The target was small ribosomal subunit protein bS16 from Sandaracinaceae.

Target sequence (residues cited without a prefix): MVKIRLARAGSKKRPFYHIVVTDKQNARDGRFIEQIGLYDPSKPDADARVDQDRMAYWVGVGAQVSPRVLKVSRAAAGAQAQA

Starting antibody Fv (heavy chain H:, light chain L:, each numbered sequentially): VH: DVQLQESGPSLVKPSQTLSLTCSVTGDLDIFVLWSWIRKFPGNRLEYMGYVTYSGKTTYNPSLKSRISITRDTSKNQYYLDLNSVTTEDTATYYCANFPDAYWGQGTLVTVSA VL: DIVLTQSPATLSVTPGNSVSLSCRASQSVSKFLHWYQQKSHESPRLLIKAASQLESGIPSRFSGSGSGTDFTLSINSVETEDFGMYFCQQVKESSSTFGGGTKLEIK

This is the structural model for those sequences.
């Protein structure tokens, strides 16, 4: 099962997340298929960096998206469309 | 619910451009691959390519020199242009949206002199 | 090009029996493979995505298995409505490809 999820990064004082595509069976090995974004929870969701075309590709092939990633990605896409 | 409908000519002459429109009704997610697929006589399916909401495209390499897929998000439409057609391009053409796998009903396009 | 080879080309079955349809890829596609059903004069219908994920509204008698290069679509207790064409599609590469199909017909 392919998933798009947050992977913790940064430090204790400034945690942030990579948005990554993983296979459920490979997630325990620390491997992921692709990094498609960055999310800083201290900033508005619209400021997240999400590769929208890679997101669309993986969603289109059946990847399951965690609810937080979905919310963040939609906010970022809305901000990009206005620019 | 999302519905897709292909429209365009059913007959095209060799060397001309085949142009089709896909009209989408319903709420369209921005994470959709706006795709064109064709089915040849003999039941062979060929994925032609897609365009994303942002306008980026990916094309089947065998068609890359002749194909263009574009979209108009304000009209919920996307388009296929296939240049320099031959009789080998005779097929039923489908538009489809992924991930939810909505397909249009298909439109037969015959390329004949 | 990733080539998908479906076998058999035609499969005759009596309703009530179970069948398995094979799709083999020329190179690994991981789990990025979809299965479709297409009946005469209809558009393709997605059955299984990502090798084994049953699509909403598809009867539970359908199931998918496999990864890498070897994939199977299974239909447990075939019903008369199941006859038609079945296609696999690899979606690992952005330039996707389809298999040649298996025709499921009444014996």

All structures and effects on binding here were computed, not measured, and reflect how a prediction model judged the interface.

## Trial 1: H:Y53P

H:Y53, in CDR-H2, had no consistent contact with the target. With proline there, the design outperformed the start in silico and became the best design so far. H:P53 lay against the target's helical Q52, D53 and A56, and H:S54 gained a backbone hydrogen bond to D53, although H:F31 lost V59 and H:K56 lost D53. The compact ring probably let the loop fit the helix more closely.

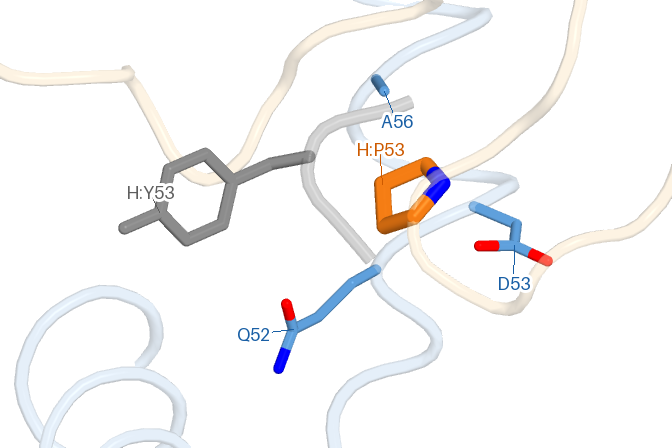
H:Y53P beside Q52, D53 and A56, with the old side chain gray, the new one orange and target residues blue. Here and below, any dashes link polar atoms that lie close in one sampled model; the text counts only contacts that most of the models share.

## Trial 2: H:D29F

H:D29, in CDR-H1, had formed a salt bridge with R74 at the start but now only grazed it. Phenylalanine was predicted to be tolerated, without benefit, and was not kept. The ring found no lasting partner, and there was apparently little interaction to lose.

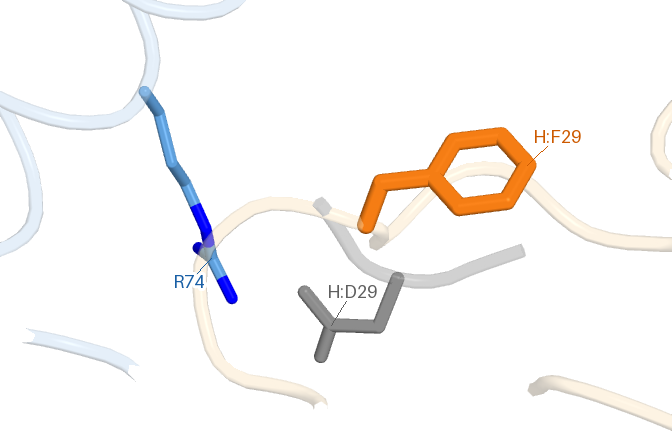
H:D29F with target R74.

## Trial 3: H:D29T

The same aspartate, on the fringe of R74, was changed to threonine. The variant came out level in silico, so aspartate stayed. H:T29 made no regular contact, while H:F31 picked up A77. Both replacements suggested that the negative charge was dispensable in this background.

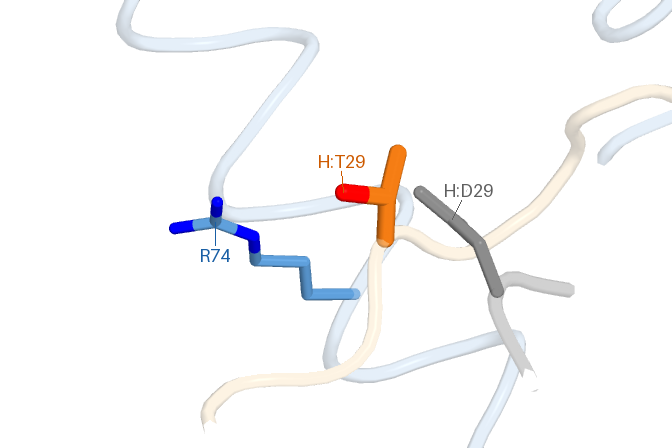
H:D29T with target R74.

## Trial 4: H:P99K

H:P99, in CDR-H3, rested against V59 and G60. Lysine was predicted to be neutral and was not carried forward. It retained only V59, and H:F31 again reached A77. The proline ring therefore seemed inessential.

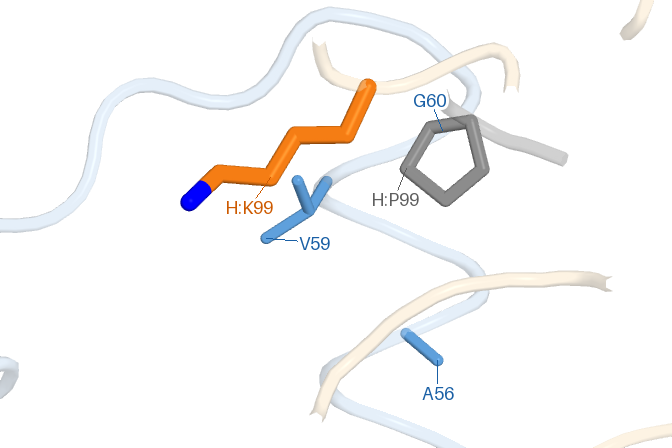
H:P99K near target A56, V59 and G60.

## Trial 5: L:H34M

In CDR-L1, L:H34 hydrogen-bonded to the G60 backbone and leaned on V61. Methionine was tolerated in silico, leaving the best design so far unchanged. It kept the V61 contact without the hydrogen bond, and H:L33 gained Y57. Nonpolar packing may have offset the missing bond.

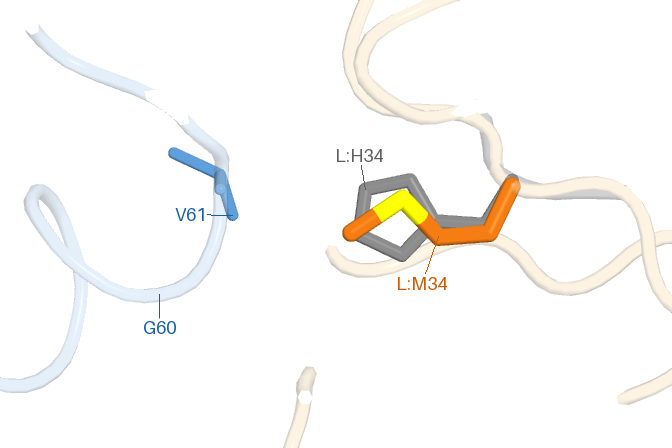
L:H34M near target G60 and V61, with the old binder superimposed on the new pose.

## Trial 6: H:P99G/L:F32K

This trial replaced both the proline touching V59 and G60 and a CDR-L1 phenylalanine lying against V2, W58 and V61. The pair was predicted to be advantageous, and both were kept. H:G99 only brushed G60, whereas L:K32 hydrogen-bonded to Y57 and still contacted V61. Lysine may suit this spot by combining a nonpolar stem with a hydrogen-bonding tip, but glycine could also have relaxed CDR-H3. Neither was tested alone.

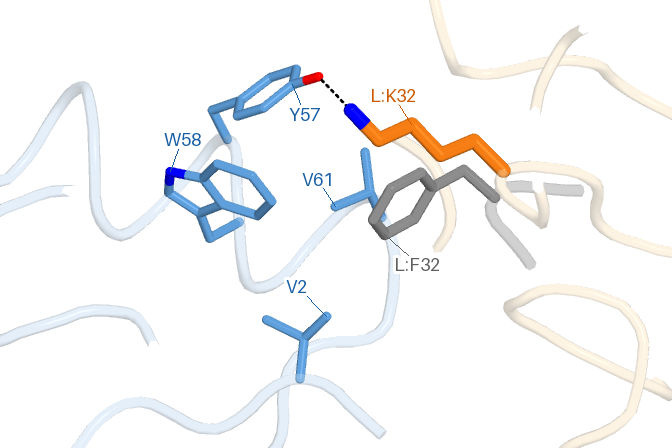
L:F32K among target V2, Y57, W58 and V61.

## Trial 7: H:F31L/H:S54D

H:F31, in CDR-H1, contacted M55 and S73, while H:S54, in CDR-H2, held D53 through backbone and side-chain hydrogen bonds. The double replacement underperformed severely in silico and was discarded. The binder could not be placed reliably, so there were no new contacts to interpret. Repulsion between H:D54 and target D53 is a plausible cause, though the leucine may have contributed.

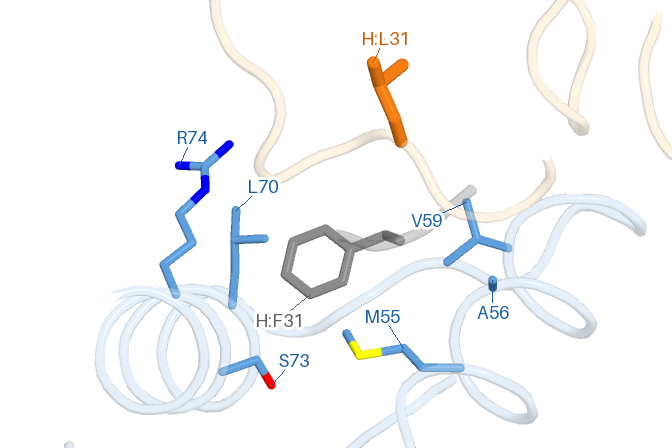
H:F31L overlaid on the earlier design's pose, with target M55, A56, V59, L70, S73 and R74.

## Trial 8: H:I30N

H:I30, in CDR-H1, sat against A77. Asparagine made no appreciable difference to predicted binding, and isoleucine was retained. H:N30 touched the same alanine, and H:F31 added A56. In this pose, the contact apparently did not require a hydrophobic side chain.

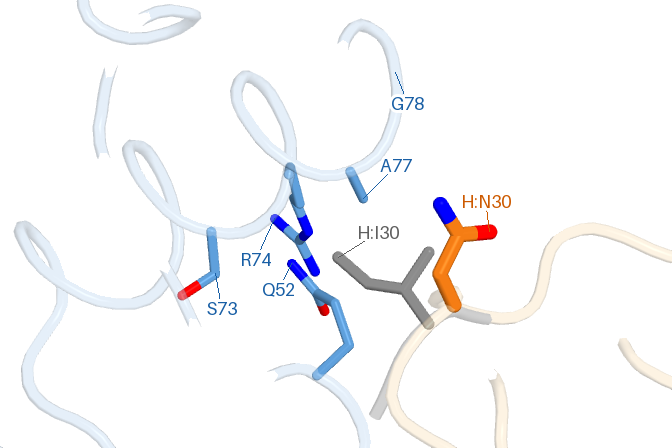
H:I30N with target Q52, S73, R74, A77 and G78.

## Trial 9: L:K92N

L:K92, in CDR-L3, made only glancing contact with Y57. The asparagine variant outperformed the best design so far in silico and took its place. L:N92 remained just as marginal to Y57, but H:F98 gained V61 and the framework residue L:K49 gained G62. The local contacts did not explain the improvement, which may have come from removing a positive charge or shifting the pose.

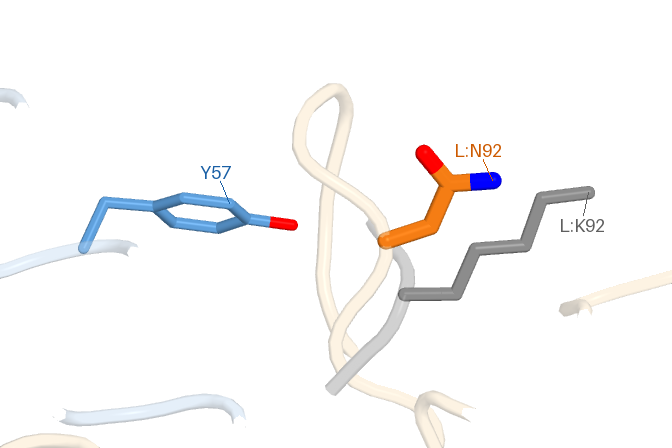
L:K92N beside target Y57.

## Trial 10: H:D29G/H:S54P

By now H:D29 again formed a salt bridge with R74, and H:S54 still hydrogen-bonded to D53. Replacing both was predicted to be highly damaging, and neither change was kept. H:G29 had no stable contact, and H:P54 touched Q52 instead of bonding to D53. H:P53 also lost Q52 and D53, and H:L33 lost Y57, although H:I30 reached R74.

Proline has neither a hydroxyl nor a backbone NH, so it probably dismantled the grip on D53. That would fit trial 7, but the glycine and the lost salt bridge could share the blame.

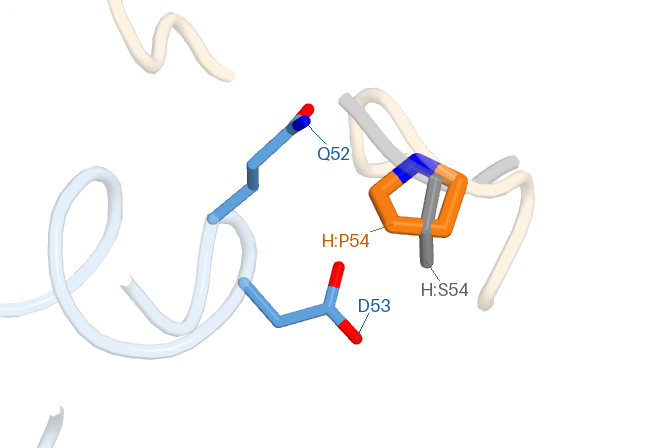
H:S54P beside target Q52 and D53.

## Trial 11: H:F98T/L:A50V

H:F98, in CDR-H3, covered Y57, G60 and V61, while L:A50, in CDR-L2, skimmed V61 and G62. This pair underperformed in silico and was dropped. H:T98 no longer engaged the target. L:V50 pressed against G62, but L:K49 lost that residue and L:Q53 lost its hydrogen bond to the G62 backbone. Threonine was perhaps too short to stand in for the ring, and valine may have crowded the target loop. Either could account for the result.

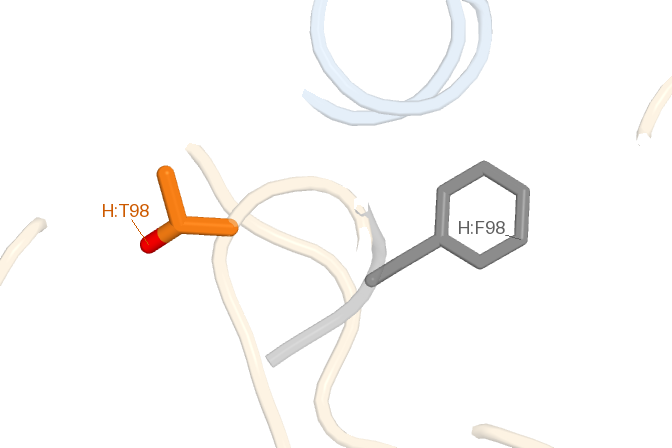
H:F98T with the old binder superimposed on the new pose and no target residue near enough to draw.

## Trial 12: H:L33S

H:L33, in CDR-H1, nestled against A56 and Y57. Serine was predicted to be tolerated but was not adopted. It kept only a faint contact with A56, suggesting that the leucine's packing contributed little.

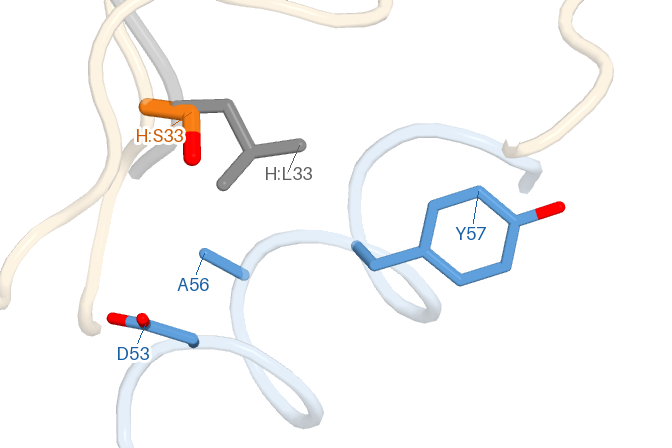
H:L33S near target D53, A56 and Y57.

## Trial 13: H:P53N

The proline from trial 1, still against Q52, D53 and A56, was exchanged for asparagine. The two designs performed about equally in silico, so proline stayed. H:N53 only grazed D53, and H:S54 lost its backbone hydrogen bond. Meanwhile H:I30 gained R74, and H:F31 traded Q52 and A77 for V59 and L70. This CDR-H1 rearrangement may have compensated for a looser CDR-H2.

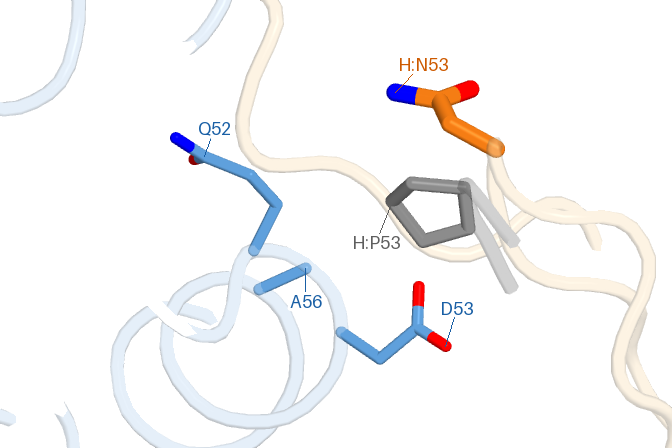
H:P53N beside target Q52, D53 and A56.

## Trial 14: H:F31N/L:N92D

H:F31 was touching Q52 and A77, and L:N92 was just within reach of Y57. Together the replacements were predicted to be advantageous, giving a new best design so far. H:N31 hydrogen-bonded to Q52, L:D92 stayed peripheral to Y57, and H:F98 lost V61. An amide is a natural partner for glutamine, and a negative charge might complement this basic target, but the two contributions could not be separated.

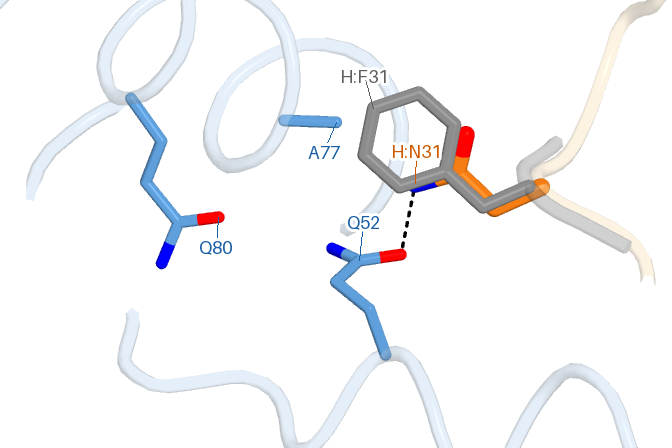
H:F31N with target Q52, A77 and Q80.

## Trial 15: H:N31S

H:N31, hydrogen-bonded to Q52, was shortened to serine. Predicted binding was essentially unchanged, and asparagine remained. H:S31 preserved the hydrogen bond and also sat snugly against Q52, while H:I30 gained V65. Either small polar side chain seemed able to serve here.

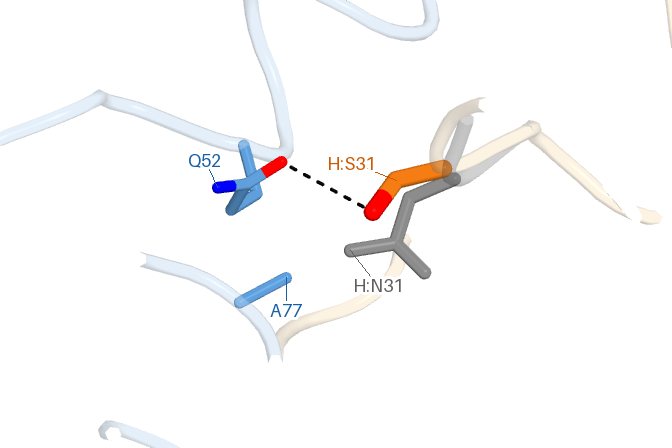
H:N31S with target Q52 and A77.

## The resulting design

The overall best came from trial 14 and far outperformed the start in silico. Relative to that start, it carried H:F31N/H:Y53P/H:P99G/L:F32K/L:K92D, and its interface was modelled with confidence.

Final sequences: VH: DVQLQESGPSLVKPSQTLSLTCSVTGDLDINVLWSWIRKFPGNRLEYMGYVTPSGKTTYNPSLKSRISITRDTSKNQYYLDLNSVTTEDTATYYCANFGDAYWGQGTLVTVSA VL: DIVLTQSPATLSVTPGNSVSLSCRASQSVSKKLHWYQQKSHESPRLLIKAASQLESGIPSRFSGSGSGTDFTLSINSVETEDFGMYFCQQVDESSSTFGGGTKLEIK

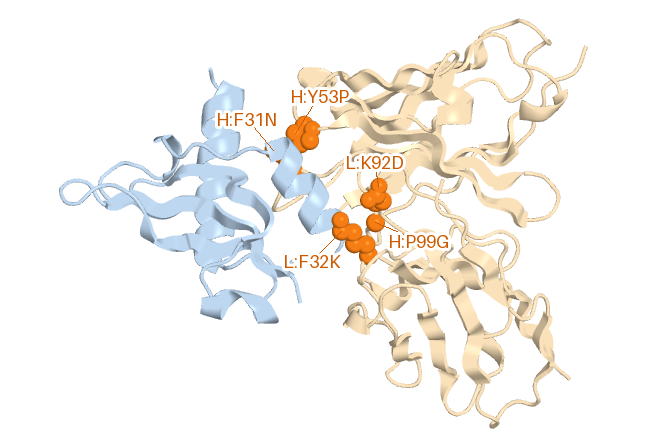
The whole final complex, with the target pale blue, the binder pale orange and side chains that differ from the start as orange spheres.

The predictions favored a binder that followed the target helix from Q52 to V61 and reached the loop at G62. At the polar end, they favored hydroxyl side chains at H:T52 and H:S54 bonding to D53, proline or asparagine over tyrosine at H:53, and a small hydrogen-bonding partner for Q52 at H:31.

Farther along, the favored arrangement placed an aromatic H:F98 on Y57 and G60, with L:K32, L:H34 and L:V91 around V61. L:K32 and backbone bonds from L:V91 and L:E93 held Y57, while a small L:A50 appeared to leave room for L:K49 and L:Q53 at G62. H:I30 ended up against the hydrophobic M55, V59 and L70, and the acidic L:E93 and H:D29 paired with R54 and R74, respectively. Single replacements at H:29, H:30, H:33, H:99 and L:34 were tolerated in the backgrounds tested.

The predictions argued most strongly against combinations that put an acid or proline at H:54, and also against shrinking H:F98 while enlarging L:A50. All of those warnings came from paired replacements, so assigning them to single positions remains an inference.